The target is an FtsJ domain-containing ribosomal RNA methyltransferase from bacteria, a member of a family that transfers methyl groups to RNA; the chain shown may be only one domain of it.

Target sequence: MGNFVSRAGEKLAFAIKKFNISVNGLVCADFGSSTGGFVDCLLQNGAKKVYAVEVGYGTLDWKLRNDKRVIVMERTNAMHVTLPEKVDFISIDVGWTKQKLILPNAFANLKDGGKIISLVKPHYEAGKARLQVDEVEKVVQVVREDIERLGGKVIDIVESPILGGKAKNREFLAFIVKE

The binder is a 68-residue miniprotein, and the starting design reads:

Starting design: MPSYRYFEFLKQVGDDLYRSFFFVNPDGDDFIVSARQVDSDDDDDDDDEVLYELSKLAKAVVEFLRSR

Predicted starting complex, target first:
Amino acid sequence: MGNFVSRAGEKLAFAIKKFNISVNGLVCADFGSSTGGFVDCLLQNGAKKVYAVEVGYGTLDWKLRNDKRVIVMERTNAMHVTLPEKVDFISIDVGWTKQKLILPNAFANLKDGGKIISLVKPHYEAGKARLQVDEVEKVVQVVREDIERLGGKVIDIVESPILGGKAKNREFLAFIVKE
Amino acid sequence: MPSYRYFEFLKQVGDDLYRSFFFVNPDGDDFIVSARQVDSDDDDDDDDEVLYELSKLAKAVVEFLRSR
């Protein structure tokens, strides 16, 4: 278990290990950086550069803000941003929105054959604060179909070992490749 | 490209204060909402009840902008 600026980093670390992904030496972007748990995880896994894209302002941990490998892009809408370069890898944990709304722009900023790990929050997809147990799997299947309709190749989707938020919602990590 | 409107504000929920951030598309139903509790030391776990309520506010803002 890594020691990240937030527990969110543990979710990404799990996915990197589970999917056998290497970001060592890669140029990465993190959509929805907040405090920077995902950014911290990418750096600890050897990323050369991380674009930290965040809708808010002043939320990124001081350690990460001062790391020369991190390019901070605050008050920035990930659904709209054009990064200064196409990147090798994108991690996604944006606020309340849907995967189908964020992924087209992620693909636009990603190199051909680039990889995405996206944190899927079924209750965000359904527009509810909480989901009933029997709803979760149906919503995740709809998200998979949405990703494929957008031209993403879903390699795998696994349940996060860490429940999300104060409500302890089930979350999922999707491994997506741009064809 | 869509023309998004950006809003940020403080929202009180019980004893807790949140910095809230919206990007809303006045011409569609797409938006992004984020919130972070002020003075939360080490946990940036989402407060899904707060985010849900903010998503409803974002929709109301879209409807207001369209009615102008």

The binder lays three strands and a helix against the target. On strands 1 and 2, Y6, F21 and F23 rest against the target's V55 and its neighbors, with F23 reaching R75, T76 and N77. On strand 3, I32 touches the target's V55, M79 and T97, while V33 pairs backbone to backbone with W96. A run of aspartates, D41 to D48, then passes the target's basic residues, among them R7, K121 and K166. Finally, the helix sets L51, Y52 and S55 against the target's W96. Both the structures and the outcomes described here are computed: each outcome is a predicted change in binding, and no experiment has measured it. Each variant is compared with the running best, which at first is the starting design.

The F21Y variant's predicted grip on the target is no tighter or looser than before. F21, on strand 2, touches the target's V55, G56 and T59; Y21 keeps V55 and G56 but loses T59. Nearby, the binder's R19 gives up a hydrogen bond to the backbone of Y57, while Y6 gains one to the backbone of V55. Tyrosine is still a large aromatic, which probably explains the small effect. The running best keeps F21.

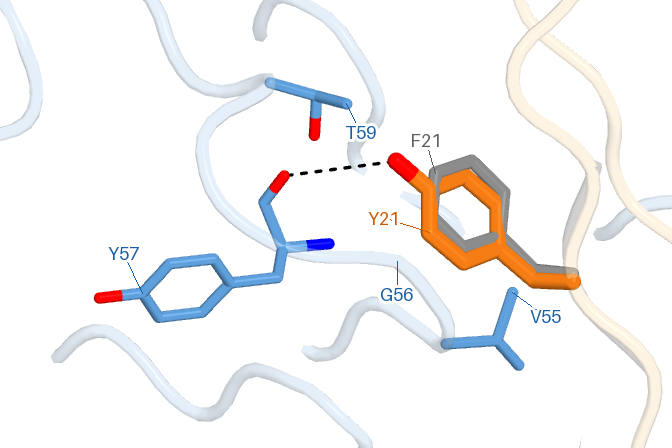
F21Y, with the old side chain in gray, the new one in orange and the target's V55, G56, Y57 and T59 in blue. These views use one predicted model apiece and draw its polar contacts as dashes; the text counts only contacts that most of the models share.

If you make Y4E in this binder, predicted binding to the target goes up. Y4 sits in the loop before strand 1 and rests on the target's M79. E4 drops that contact and hydrogen-bonds to the target's N77 instead. A plausible reason is that a polar, charged side chain suits a polar neighbor such as asparagine. Y4E is carried forward, and the running best now has E4.

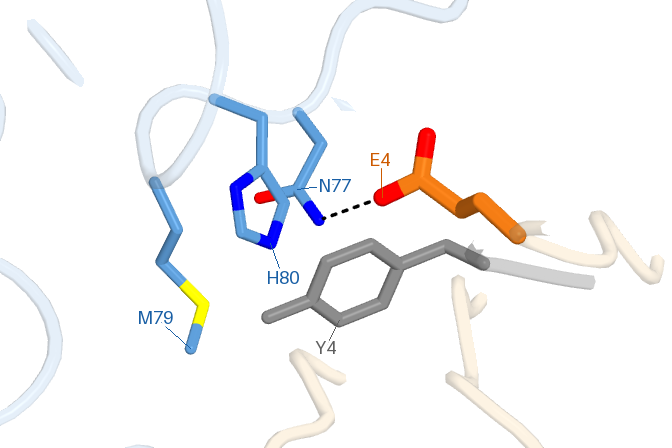
Y4E beside the target's N77, M79 and H80.

Following Y52F, the binder–target complex shows unchanged predicted binding. Y52 lies on the helix, against the target's W96, G127, K128 and A129, and F52 touches the same residues. The two side chains differ only by a hydroxyl, which has no hydrogen bond to the target in the running best, so its removal probably costs little. The mutation is not kept.

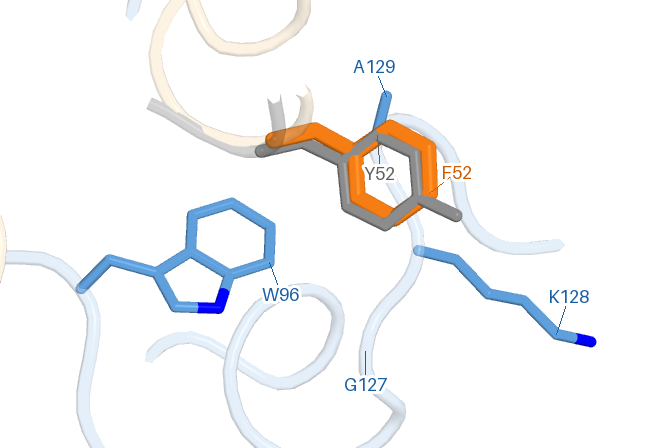
Y52F against the target's W96, G127, K128 and A129.

Regarding the target, the L51M variant is predicted to be as good a binder as the running best. L51, on the helix, rests on the target's W96. M51 stays there and also touches G95 and Y124. Methionine and leucine are both hydrophobic and similar in size, so the exchange is probably a mild one, and the extra contacts bring no visible gain. L51 stays.

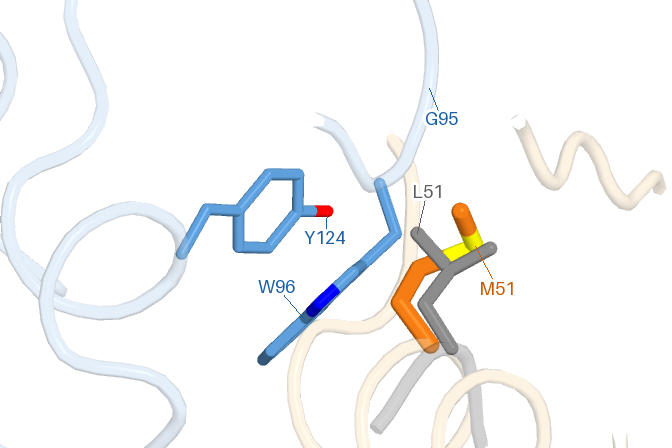
L51M beside the target's G95, W96 and Y124.

The L51A variant's predicted grip on the target is looser than before. A51 still touches the target's W96, but with a much smaller side chain, and the lost hydrophobic bulk is the likely cost. The neighboring loop also shifts: D46 loses its backbone pairing with the target's K166, and D47 no longer rests on that lysine. D45 gains a salt bridge with K11 but comes close to the like-charged D93. The running best keeps L51.

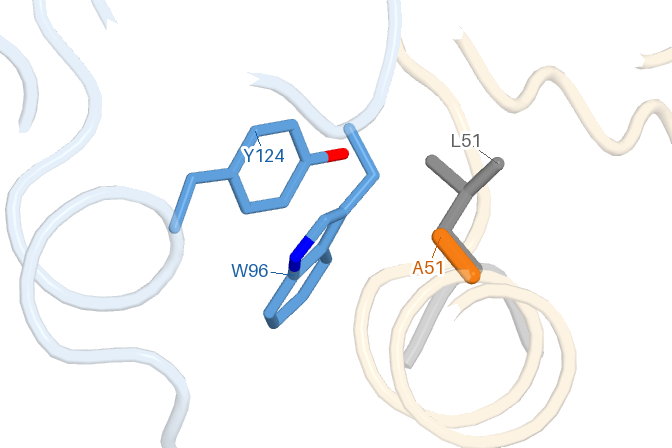
L51A beside the target's W96 and Y124.

If you make F23V in this binder, predicted binding to the target stays put. F23, on strand 2, spans the target's V55, R75, T76 and N77; the smaller V23 keeps only V55 and N77. Around it, the binder's E8 trades a salt bridge with R75 for a hydrogen bond to Y57, and Y6 gains a hydrogen bond to the backbone of N77. Perhaps these gains offset the lost aromatic surface. F23 stays.

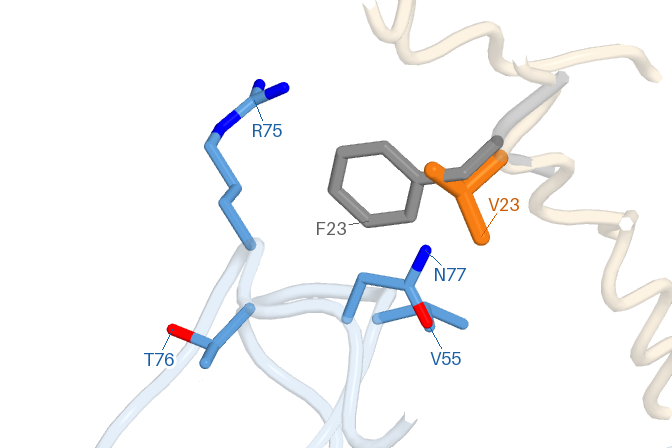
F23V beside the target's V55, R75, T76 and N77.

Following D46V, the binder–target complex shows improved predicted binding. D46, in the acidic loop, has a salt bridge with the target's K121 but also sits near D93, which carries the same negative charge. V46 gives up the salt bridge and keeps the backbone pairing with K166. Relief from the repulsion at D93 may outweigh the lost attraction, though contacts elsewhere change too: D43 gains a hydrogen bond to T35, while Y18 loses one to K166. D46V joins Y4E in the running best.

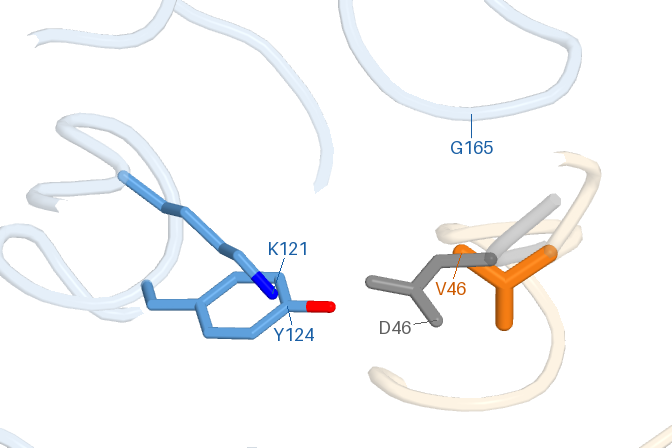
D46V beside the target's K121, Y124 and G165.

Regarding the target, the D45E variant is predicted to be a worse binder than the running best. D45, next door in the loop, forms a salt bridge with the target's R7. E45 has the same charge on a longer side chain, yet it loses R7 and ends up near the acidic D93. Trading an attraction for a repulsion is a likely reason. R19, V33 and Q37 on the binder's strands also lose hydrogen bonds to the target. D45 stays.

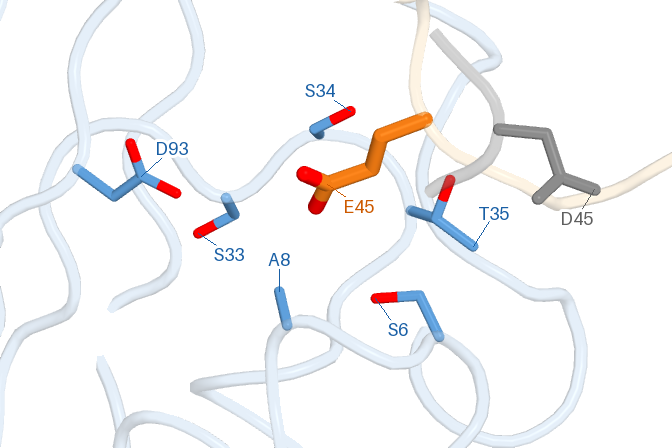
D45E, with the old binder laid onto the new pose, beside the target's S6, A8, S33, S34, T35 and D93.

The V33S variant's predicted grip on the target is far looser than before. V33, on strand 3, pairs with the target's W96 through its backbone. With S33, the modeling no longer settles on a trustworthy placement of the binder, so there are no new contacts to read. Serine has a backbone too, so the lost pairing is not explained by the side-chain swap itself; the contacts leave the size of this drop open. V33 stays.

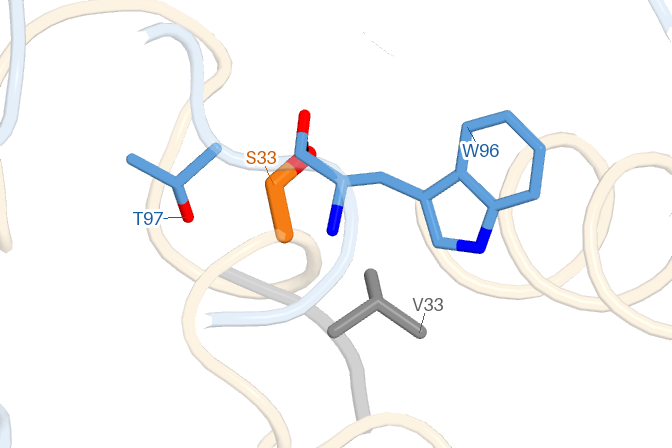
V33S beside the target's W96 and T97.

If you make F21W in this binder, predicted binding to the target goes up. In the running best, F21 touches the target's G56 and T59; W21 keeps both and adds Y57. Tryptophan's larger aromatic surface probably covers more of this patch. Not everything improves: Y6 gains a hydrogen bond to the backbone of V55, but V33 loses its backbone pairing with W96, and Q37 its hydrogen bond to K166. F21W is carried forward with Y4E and D46V.

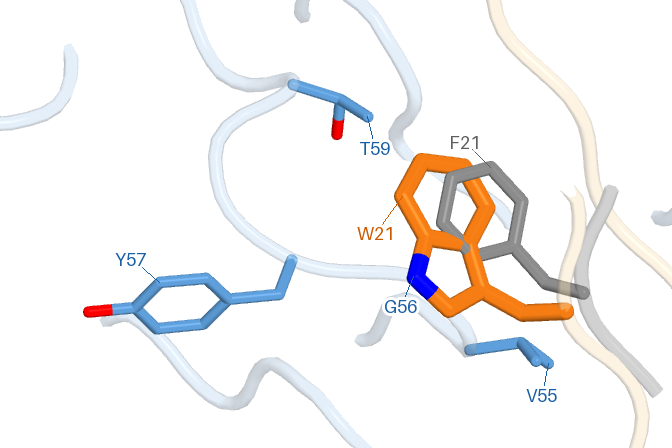
F21W beside the target's V55, G56, Y57 and T59.

Following Y6E, the binder–target complex shows impaired predicted binding. Y6, on strand 1, rests on the target's V55 and R75 and hydrogen-bonds to the backbone of V55. E6 forms a salt bridge with R75 but loses V55 altogether. A charged side chain is a poor match for a hydrophobic valine, which may be why the salt bridge does not make up the difference. W21 and F23 also lose some of their contacts. Y6 stays.

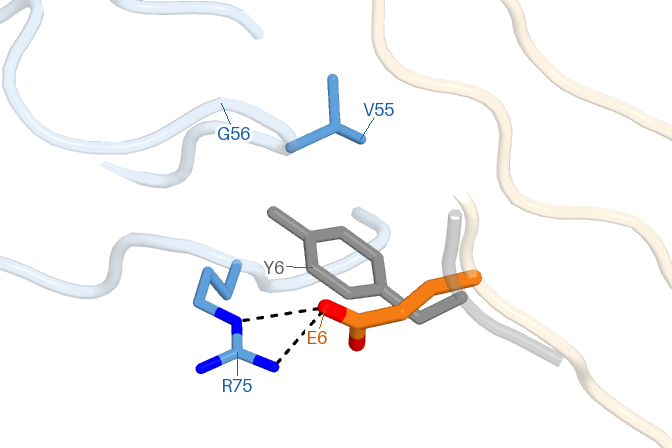
Y6E beside the target's V55, G56 and R75.

Regarding the target, the S34N variant is predicted to be as good a binder as the running best. S34, on strand 3, hydrogen-bonds to the target's E54 and touches V55. N34 keeps the bond to E54 and leaves V55, which W21 now touches. Both side chains are polar and uncharged, so either can probably serve E54. S34 stays.

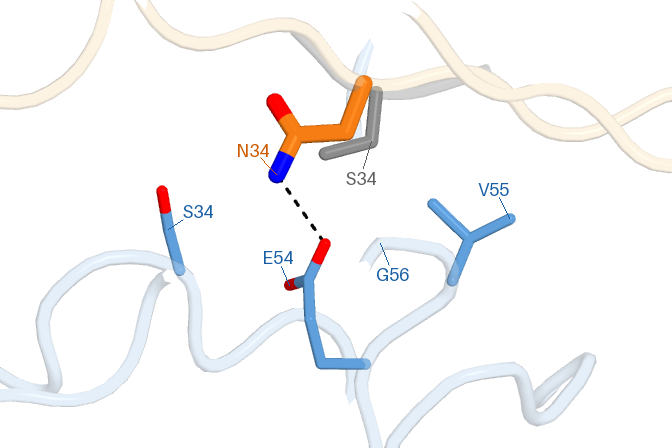
S34N beside the target's S34, E54, V55 and G56.

The Y52P variant's predicted grip on the target is looser than before. In the running best, Y52 rests on the target's W96 and A129; P52 keeps only A129. The likely loss is the aromatic ring against W96, the feature that phenylalanine preserves at this position. V33 gains contact with W96 and L51 with Y124, but these gains evidently do not compensate in the prediction. Y52 stays.

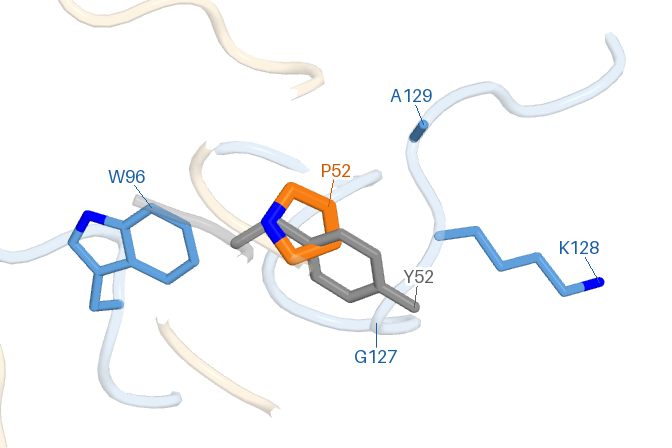
Y52P beside the target's W96, G127, K128 and A129.

If you make R36K in this binder, predicted binding to the target goes down. R36, at the end of strand 3, hydrogen-bonds to the target's T35 and to the backbone of T59, and also rests on T59. K36 keeps only the contact with T59. Its positive charge is left without a polar partner on the target, a possible reason for the drop. R19 and D30 lose hydrogen bonds as well. R36 stays.

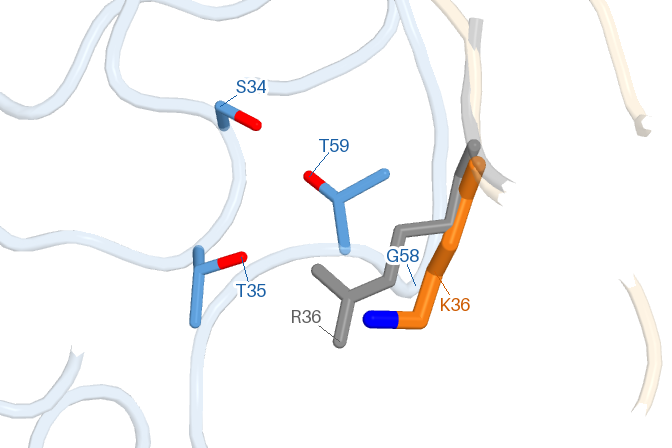
R36K beside the target's S34, T35, G58 and T59.

Following W21S, the binder–target complex shows severely impaired predicted binding. W21 covers the target's G56, Y57 and T59; S21 touches only V55. A small polar side chain cannot replace that broad aromatic surface, which is probably the main loss. Y6 also loses its hydrogen bond to the backbone of V55, and R36 its bond to the backbone of T59. W21 stays.

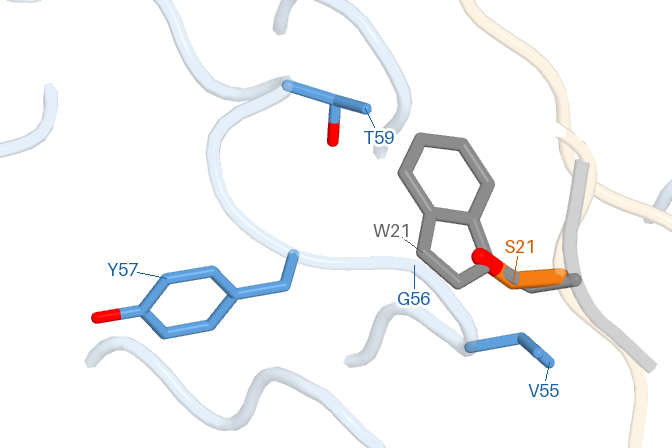
W21S beside the target's V55, G56, Y57 and T59.

Regarding the target, the E49W variant is predicted to be a worse binder than the running best. E49, near the start of the helix, makes only marginal contact with the target's A129 and R130. W49 finds no lasting contact there at all. Its bulk gains nothing from the target, and the negative charge near R130 is gone, which may account for the drop. E49 stays.

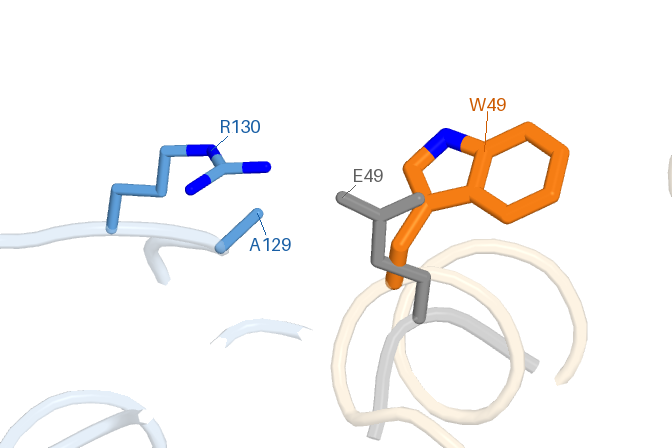
E49W beside the target's A129 and R130.

The R36I variant's predicted grip on the target is tighter than before. Like lysine, I36 loses the hydrogen bonds to the target's T35 and the backbone of T59 and keeps the contact with T59 itself. Those bonds therefore seem dispensable. Isoleucine differs from lysine in having no charge to leave unpaired, which may be why it fares better. D42 also gains hydrogen bonds to S6 and to the backbone of R7. R36I is carried forward with Y4E, D46V and F21W.

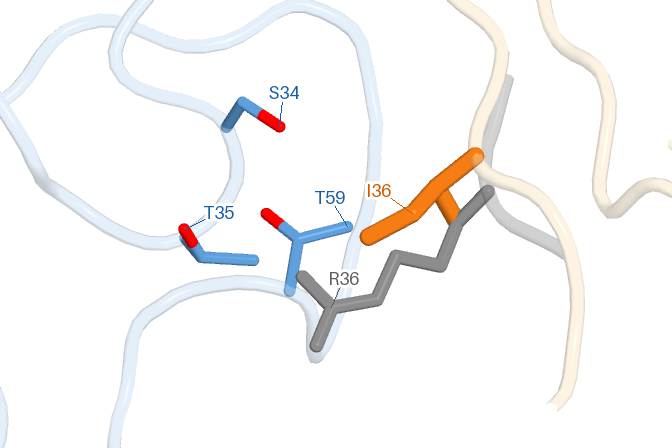
R36I beside the target's S34, T35 and T59.

If you make F23Y in this binder, predicted binding to the target goes down sharply. Y23 keeps every contact of F23, with V55, R75, T76 and N77, and adds a hydrogen bond to the backbone of R75. Contacts at this position therefore do not explain the drop. The clearest clue lies next door, where Y6 loses both its hydrogen bond to the backbone of V55 and its contact with that residue. F23 stays.

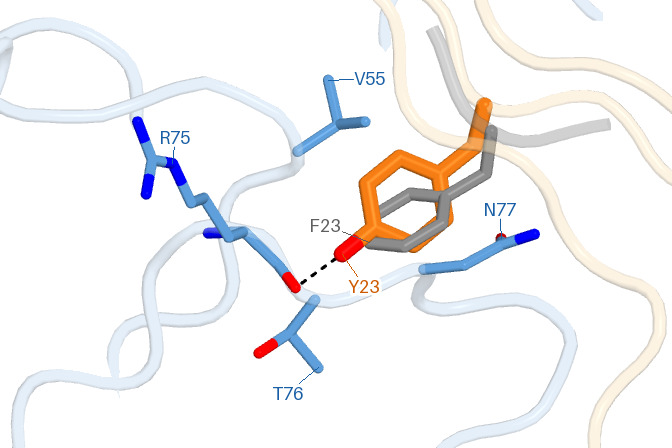
F23Y beside the target's V55, R75, T76 and N77.

The overall best is thus the running best with Y4E, F21W, R36I and D46V, predicted to be a far better binder than the starting design.

Final design: MPSERYFEFLKQVGDDLYRSWFFVNPDGDDFIVSAIQVDSDDDDDVDDEVLYELSKLAKAVVEFLRSR

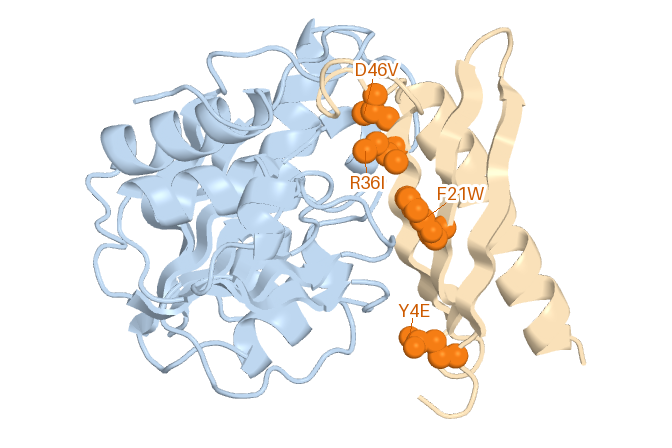
The whole final complex, with the target in pale blue, the binder in pale orange and the side chains that differ from the start as orange spheres.

Taken together, the predictions favor a binder that meets this target with different chemistry in different places. Around the target's V55 to T59, they favor a broad aromatic at position 21: tryptophan leads, phenylalanine and tyrosine are close to each other, and serine is a severe loss. Position 6 favors tyrosine over glutamate. Position 23 accepts phenylalanine or valine, but tyrosine is best avoided, for reasons the contacts leave unclear. Position 33 favors valine over serine, again without a clear explanation.

At the target's W96, the helix needs hydrophobic bulk at position 51, where leucine or methionine serves and alanine falls short, and an aromatic ring at position 52, where tyrosine and phenylalanine do equally well and proline does not. Position 49 favors glutamate over tryptophan.

Polar and charged side chains pay off where they have a suitable partner. Glutamate at position 4 meets the target's N77, serine or asparagine at position 34 meets E54, and aspartate at position 45 meets R7, where the longer glutamate does worse. Negative charge near the target's D93 is best avoided, as valine at position 46 suggests. At position 36, beside T59, isoleucine is favored over arginine, and lysine is the poorest of the three. Since each mutation also shifts contacts elsewhere, these reasons remain inferences, and only experiment can show whether the design binds.